# Editing an antibody Fv against a ubiquitin-like domain-containing protein

The target is a ubiquitin-like domain-containing protein from Aphanomyces astaci, or possibly one domain of it: MFRVRVASTEIAVPLPPDASLTAGFVKQFVVESNLEIDVLPSQLRLIVKGKILADDDVVDATQTAAAPAVMHILPSEHEIQSMLAREAEAKRIHDIR

The starting Fv, with VH and VL each numbered sequentially, is: VH: QVQLVQSGAEVKKPGASVKVSCKVSGYSLSDVIMHWVRQAPGKGLEWMGGFGFVYNGPIYAQKFQGRVTMTEDTSTDTAYMELSSLRSEDTAVYYCATPGKRSRRQYALDPWGQGTLVTVSS VL: QSVVTQPPSVSAAPGQKVTISCSGSSSNLEYMAFSWYQQLPGTAPKLLIYDNNKRPSGIPDRFSGSKSGTSATLGITGLQTGDEADYYCGTFDFFNQLYVFGGGTKLTVL

Predicted complex (target, then binder):
Amino acid sequence: MFRVRVASTEIAVPLPPDASLTAGFVKQFVVESNLEIDVLPSQLRLIVKGKILADDDVVDATQTAAAPAVMHILPSEHEIQSMLAREAEAKRIHDIR
Amino acid sequence: QVQLVQSGAEVKKPGASVKVSCKVSGYSLSDVIMHWVRQAPGKGLEWMGGFGFVYNGPIYAQKFQGRVTMTEDTSTDTAYMELSSLRSEDTAVYYCATPGKRSRRQYALDPWGQGTLVTVSS
Amino acid sequence: QSVVTQPPSVSAAPGQKVTISCSGSSSNLEYMAFSWYQQLPGTAPKLLIYDNNKRPSGIPDRFSGSKSGTSATLGITGLQTGDEADYYCGTFDFFNQLYVFGGGTKLTVL
Repeated sequence: MFRVRVASTEIAVPLPPDASLTAGFVKQFVVESNLEIDVLPSQLRLIVKGKILADDDVVDATQTAAAPAVMHILPSEHEIQSMLAREAEAKRIHDIR
Repeated sequence: QVQLVQSGAEVKKPGASVKVSCKVSGYSLSDVIMHWVRQAPGKGLEWMGGFGFVYNGPIYAQKFQGRVTMTEDTSTDTAYMELSSLRSEDTAVYYCATPGKRSRRQYALDPWGQGTLVTVSS
Repeated sequence: QSVVTQPPSVSAAPGQKVTISCSGSSSNLEYMAFSWYQQLPGTAPKLLIYDNNKRPSGIPDRFSGSKSGTSATLGITGLQTGDEADYYCGTFDFFNQLYVFGGGTKLTVL
């Protein structure tokens, strides 16, 4: 199985029947199989041996034999826009003072 | 309050096509995945396919491949299911249903549209 | 292809308890959550249980759900005549990209 860590949780991803395992498949499985991870697959960044993978990149279970791969949850587009709006408002208040 | 409101009942002849609409209110259609489910009289629920998946266009159940087309018009928040080459065994109530805001997962369909009866008879 | 199987019918008296099984055929379903739907006569299906054991707002706690491996169970206690309906389990087979419904179970309250 391909092993991946999301925060403090390790997830084992089974191989698909057709044997081709992609980073995109891993991201979708993480969301579909873990009820606490309620994000878009596009918000997931998979890192294997220090390399950020594109969705079409092929992976295999041997890459995680010694240690799981790492997956980060990125902010959503809405969260990014909200952070930018708050930063702009804080700067405006600062400039008035 | 998400609501799914479907188009009215239709009567069709064998060989015709039907296009059922499903208007979403309370959400933007671009924020949901829409599933289509039918139920023949006295029978169980039958999944037909879905639209709005992040990676893919529509995914159709194998039984309906080649006869079904699922589309969306985000400017009117309306989803469509079109079934062609109708036969009498296509007589059923057709539902749209969505996971809505509950999650981006496919497990829980809530809400459901009210259903659209399509009758195929000669 | 994943298949889920339900008994075609169950029955019990008012105030009694029933369980309805949903048996999965594929190990793929071991990773997936199950939902349950109630369909009263002449109405659209209504979500009753999601995420194996959670109830939407407005569903009384006498409805319960559980999952073990590739199988799920709906429990209904304190049966009422208004519970006469068809009950469906559903799940998403992620590996085959298919939504899967059980065949349905007709509950009769005698």

All structures and effects on binding described here come from computational prediction, and none has been measured.

## CDR-L1 and the VH loops

The first mutant changes VH Tyr55 to Phe in CDR-H2 and VL Tyr31 to Pro in CDR-L1. Its parent, the starting Fv, cannot be placed reliably on the target, so its contacts are unknown. Together the edits are predicted to diminish binding. One removes a hydroxyl, while the other removes an aromatic ring and constrains the backbone; either could be responsible.

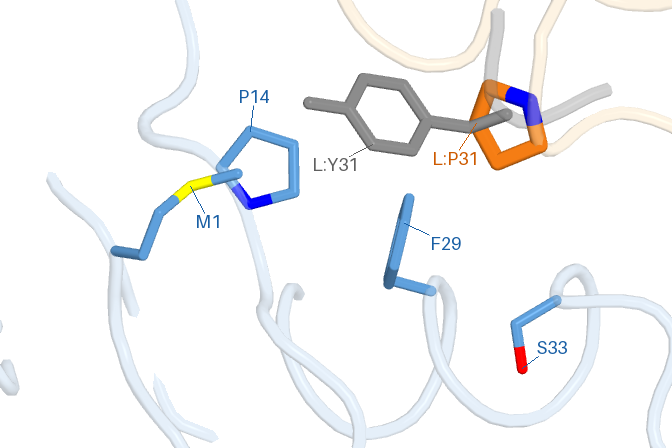
VL Tyr31 to Pro, with the old side chain gray, the new one orange, and target Met1, Pro14, Phe29 and Ser33 blue. Only one of the repeated predictions is pictured each time, with dashes for its possible hydrogen bonds; the discussion ignores those that don't recur across predictions.

Changing VH Arg105 to Val in CDR-H3, along with VL Tyr31 to Asn, is expected to give a weaker binder. A long cationic side chain and an aromatic ring disappear together, so their effects cannot be separated.

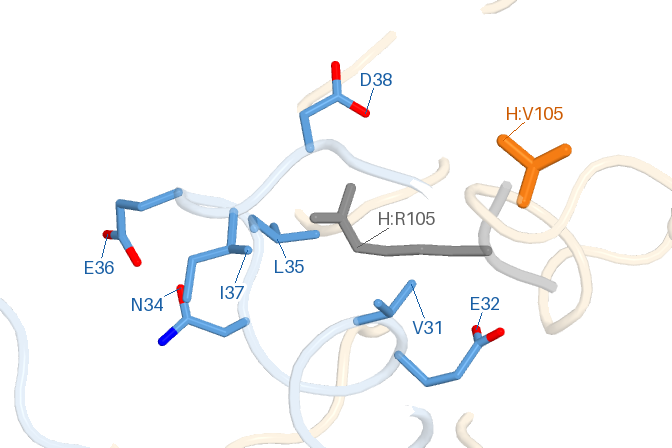
VH Arg105 to Val, with target residues including Val31, Glu32, Leu35 and Asp38.

In CDR-H2, VH Asn56 to Leu replaces a polar amide with a hydrocarbon of similar size. This edit is predicted to diminish binding, and the pose remains too uncertain to show why.

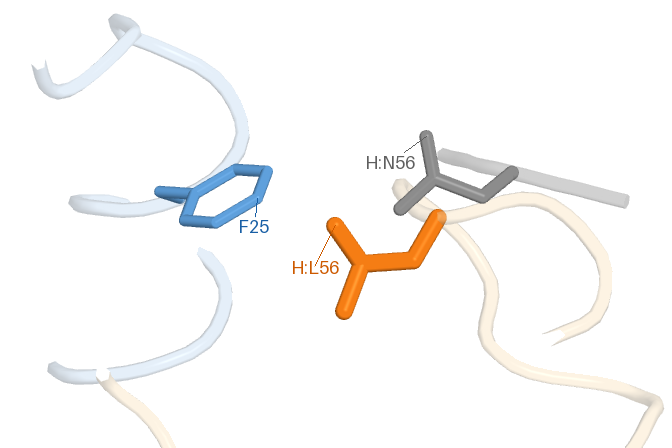
VH Asn56 to Leu and target Phe25, with the parent superimposed on the mutant's pose.

The next mutant combines VH Tyr55 to His with VL Tyr31 to Ile. It is expected to be a weaker binder than the parent. Both replacements are smaller than tyrosine, so lost packing surface is a possible cause at either site.

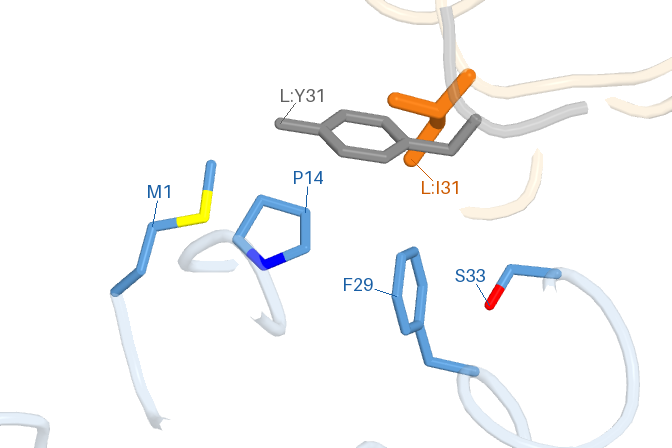
VL Tyr31 to Ile, with target Met1, Pro14, Phe29 and Ser33.

On its own, VH Tyr55 to Asn is predicted to diminish binding. Asparagine can still form hydrogen bonds, which suggests that polarity does not make up for the reach and ring of tyrosine.

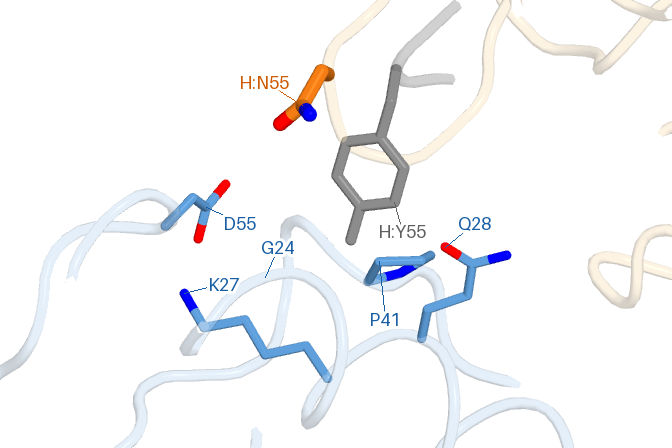
VH Tyr55 to Asn, with target Gly24, Lys27, Gln28, Pro41 and Asp55.

## CDR-L3

VL Phe95 to Glu puts a carboxylate in place of a hydrophobic ring. The result is expected to be a weaker binder. No contacts can be assigned, but if this position becomes buried on binding, stripping water from the charge would be costly.

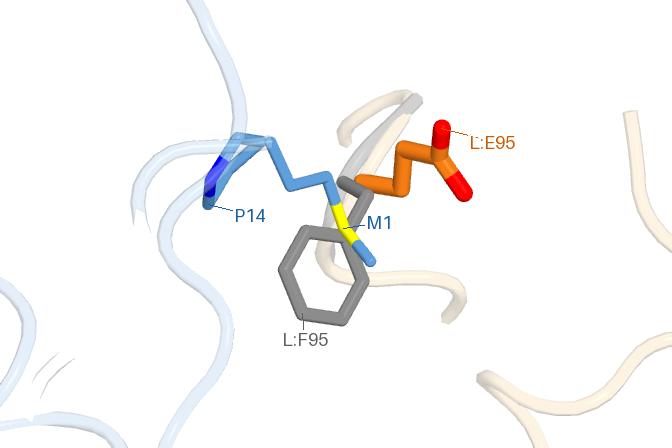
VL Phe95 to Glu and target Met1 and Pro14, with the parent overlaid on the mutant's pose.

At the neighboring position, VL Phe94 to Asp is predicted to diminish binding. The placement is again unreliable, and the penalty could reflect either the missing ring or the added charge.

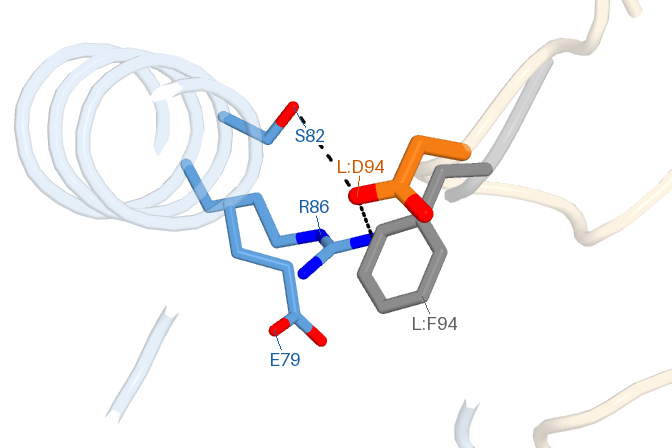
VL Phe94 to Asp and target Glu79, Ser82 and Arg86, with the parent overlaid on the mutant's pose.

## CDR-H3 and CDR-L1

VH Ser103 to Ala removes a hydroxyl from CDR-H3. Predicted binding is essentially unchanged, and the edit is not kept. The hydroxyl appears to contribute little in this parent.

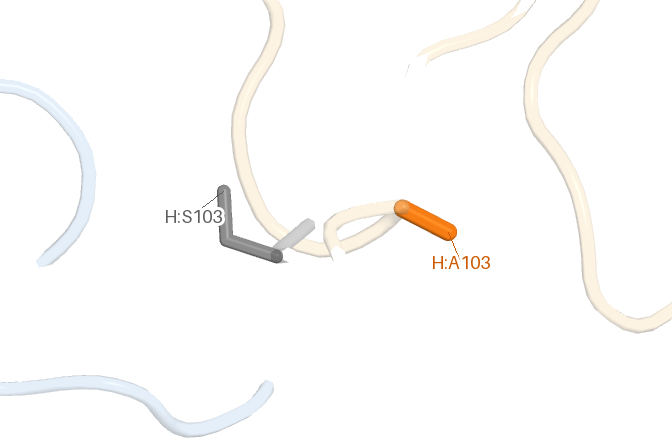
VH Ser103 to Ala, with the parent superimposed on the mutant's pose and no target residue near enough to show.

VL Tyr31 to Ile is now made alone, and the mutant is expected to be a weaker binder. Isoleucine is hydrophobic but branches close to the backbone, so it may be a poor substitute for a flat ring with a polar tip.

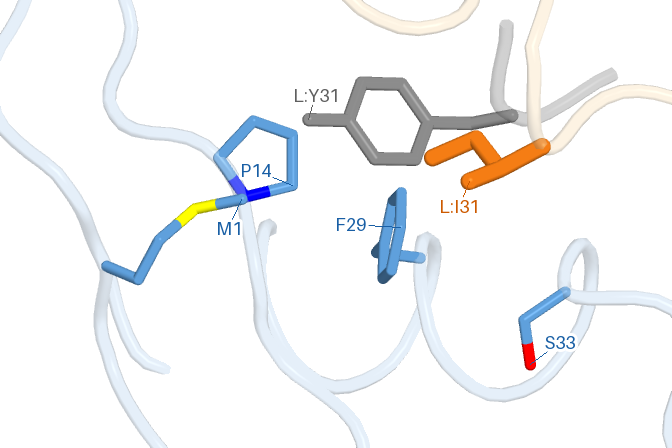
VL Tyr31 to Ile as a single edit, with target Met1, Pro14, Phe29 and Ser33.

Pairing VH Ser103 to Tyr with VL Tyr31 to Arg adds bulk to one loop and positive charge to the other. The combination is predicted to diminish binding, although neither edit can be singled out as the cause.

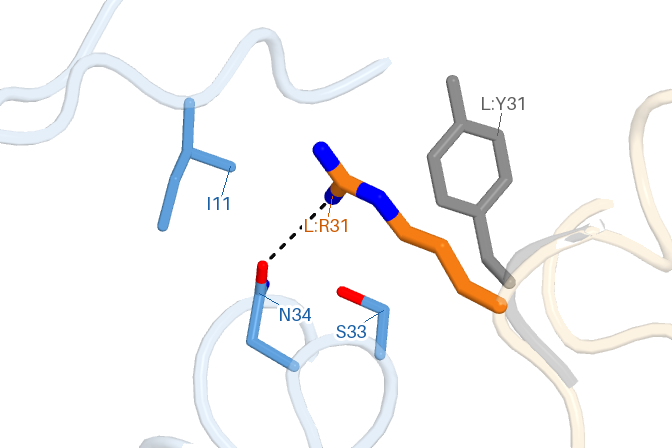
VL Tyr31 to Arg and target Ile11, Ser33 and Asn34, with the parent overlaid on the mutant's pose.

Also in CDR-L1, VL Met32 to Leu exchanges a flexible, unbranched side chain for a shorter, branched one. A weaker binder is expected. Since both residues are hydrophobic, shape or reach is the likelier explanation.

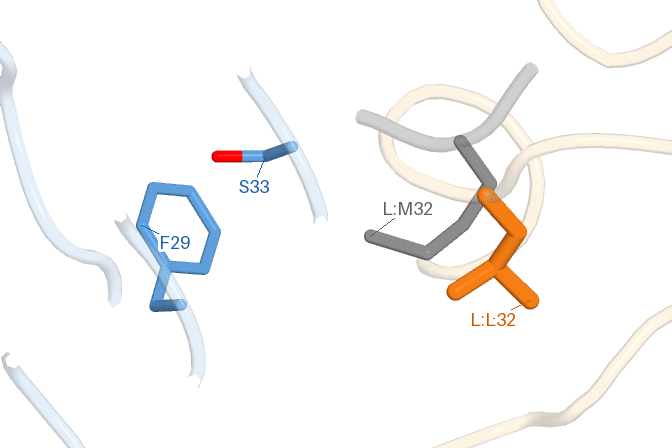
VL Met32 to Leu, with target Phe29 and Ser33.

VL Tyr31 to Leu is predicted to diminish binding. Leucine branches farther from the backbone than isoleucine, so their shared outcome points to the loss of tyrosine's ring or hydroxyl. The starting Fv remains the parent.

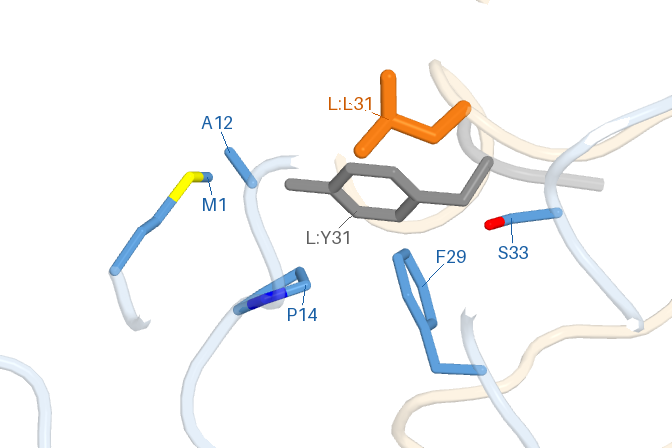
VL Tyr31 to Leu, with target Met1, Ala12, Pro14, Phe29 and Ser33.

## The VL loops with CDR-H3 and CDR-H2

The next mutant changes VH Tyr107 to His in CDR-H3 and VL Phe95 to Met in CDR-L3, two positions whose contacts in the parent are unknown. The pair is predicted to boost binding greatly, and this mutant becomes the parent.

The Fv now has a pose reliable enough to interpret. VL Met95 rests against a hydrophobic patch made of target Pro14, Phe25 and Phe29, whereas VH His107 makes no consistent contact with the target. Flexible methionine may fit this patch better than a rigid ring or a charged glutamate. However, VH His107 could help indirectly by altering the shape of CDR-H3, so the gain belongs to the pair.

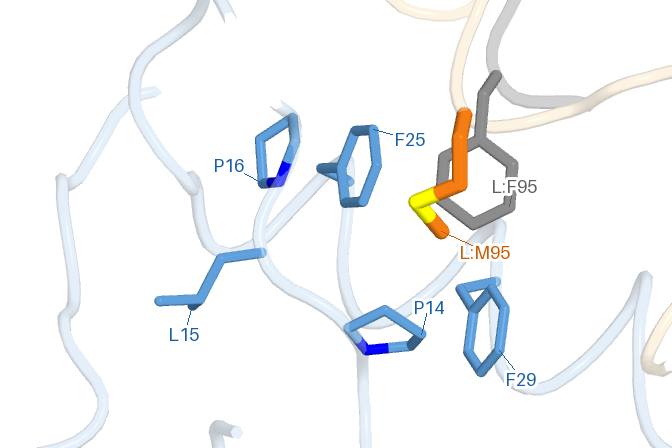
VL Phe95 to Met, with target Pro14, Leu15, Pro16, Phe25 and Phe29.

In this parent, VL Met32 packs against target Ser33. Changing VL Met32 to Phe is expected to produce a stronger binder, and the edit is carried forward.

The ring keeps the contact with target Ser33 and also reaches Phe29 and Glu32 on the same helix. Elsewhere, VH Tyr55 gains packing against target Phe25, and the backbone of VH Arg104 gains a hydrogen bond to target Gln28. A broad aromatic face probably covers adjacent helical turns better than methionine does. Leucine, tried in the earlier parent, offers no such face.

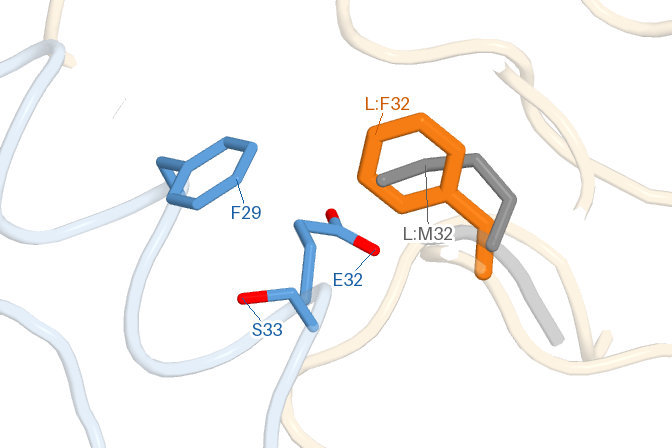
VL Met32 to Phe, with target Phe29, Glu32 and Ser33.

VH Gln106 to Tyr alters a CDR-H3 residue that lies against target Glu32 and also hydrogen-bonds to it through the VH backbone. The edit is predicted to boost binding, and the mutant becomes the parent.

The backbone hydrogen bond survives, while the tyrosine packs against target Gln28 instead of Glu32. The contacts of CDR-H2 shift as well. VH Val54 takes over from VH Tyr55 against target Gln28, and VH Tyr55 now touches target Ala19 and hydrogen-bonds to the backbone of target Ser20. The benefit may come both from laying a ring against the glutamine side chain and from this rearrangement.

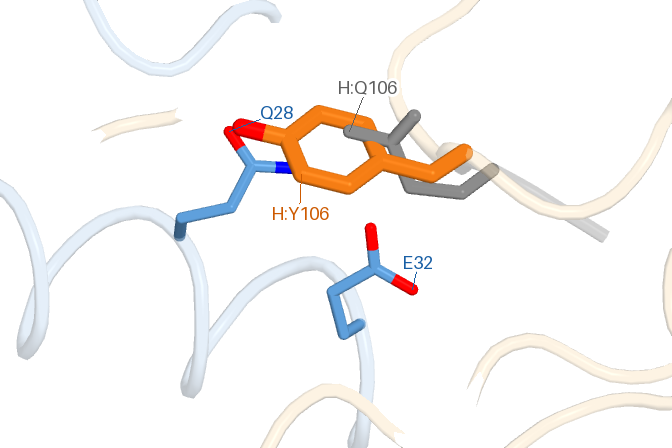
VH Gln106 to Tyr, with target Gln28 and Glu32.

VH Asn56 to Leu is then made in this parent, where the asparagine has no persistent contact with the target. The mutant is expected to be a weaker binder and is set aside.

Leucine finds no stable partner either. Meanwhile, VH Tyr55 loses its contacts with target Ala19 and Ser20, and VH Arg104 loses its hydrogen bond to the backbone of target Asp38. Asparagine readily adopts turn conformations that leucine disfavors, so it may support the shape of CDR-H2. That would fit the predicted penalty in both parents.

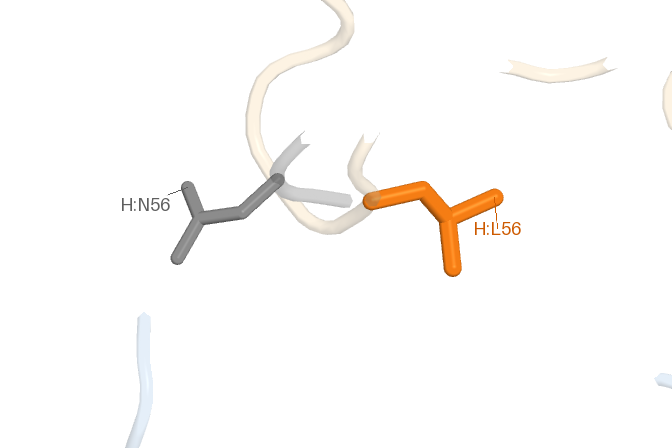
VH Asn56 to Leu, with no target residue near enough to show.

## The interface as a whole

The best design overall carries VH Gln106 to Tyr, VH Tyr107 to His, VL Met32 to Phe and VL Phe95 to Met. It is expected to be a much stronger binder than the starting Fv, and its interface is modelled with moderate confidence.

Its sequence is: VH: QVQLVQSGAEVKKPGASVKVSCKVSGYSLSDVIMHWVRQAPGKGLEWMGGFGFVYNGPIYAQKFQGRVTMTEDTSTDTAYMELSSLRSEDTAVYYCATPGKRSRRYHALDPWGQGTLVTVSS VL: QSVVTQPPSVSAAPGQKVTISCSGSSSNLEYFAFSWYQQLPGTAPKLLIYDNNKRPSGIPDRFSGSKSGTSATLGITGLQTGDEADYYCGTFDFMNQLYVFGGGTKLTVL

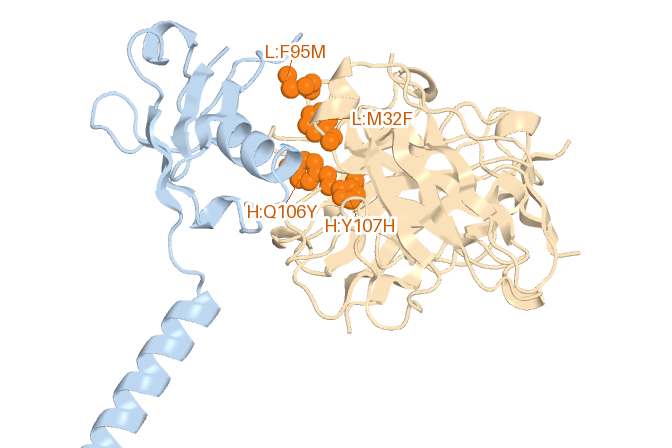
The final complex, with the target pale blue, the Fv pale orange and side chains that differ from the start as orange spheres.

The predictions favor aromatic and hydrophobic VL side chains over target Pro14 and the helical surface from Phe25 to Ser33. VL Tyr31, Phe32, Phe94 and Met95 all converge on target Phe29. VL Tyr31 also covers target Pro14 and Ser33, while VL Phe94 reaches target Phe25, Gln28 and Glu32. The preferred pattern is rings at VL positions 31, 32 and 94 and methionine at 95, although that methionine is tested only alongside VH His107.

In VH, the modelled interface combines packing with polar contacts. VH Val54 and Tyr106 lie against target Gln28, and VH Tyr55 uses both its bulk and its hydroxyl at target Ala19, Ser20 and Phe25. VH Arg104 and Arg105 each form a salt bridge with target Asp38. The former also packs against target Val31, Val39 and Leu40, and the latter hydrogen-bonds to the target backbone at Val31, Asn34, Leu35 and Ile37. Long cationic donors appear to suit this acidic loop, though neither arginine is edited alone. VL Asp51 in CDR-L2 touches target Leu35 but sits near target Asp38, a possible repulsion that remains untested.

The predictions argue against acidic residues at VL 94 or 95, branched aliphatic residues at VL 31 or 32, a short amide at VH 55 and leucine at VH 56. They favor a binder that lays broad rings across the target helix, offers arginines to the loop beyond it, and keeps VH Asn56 beside VH Tyr55.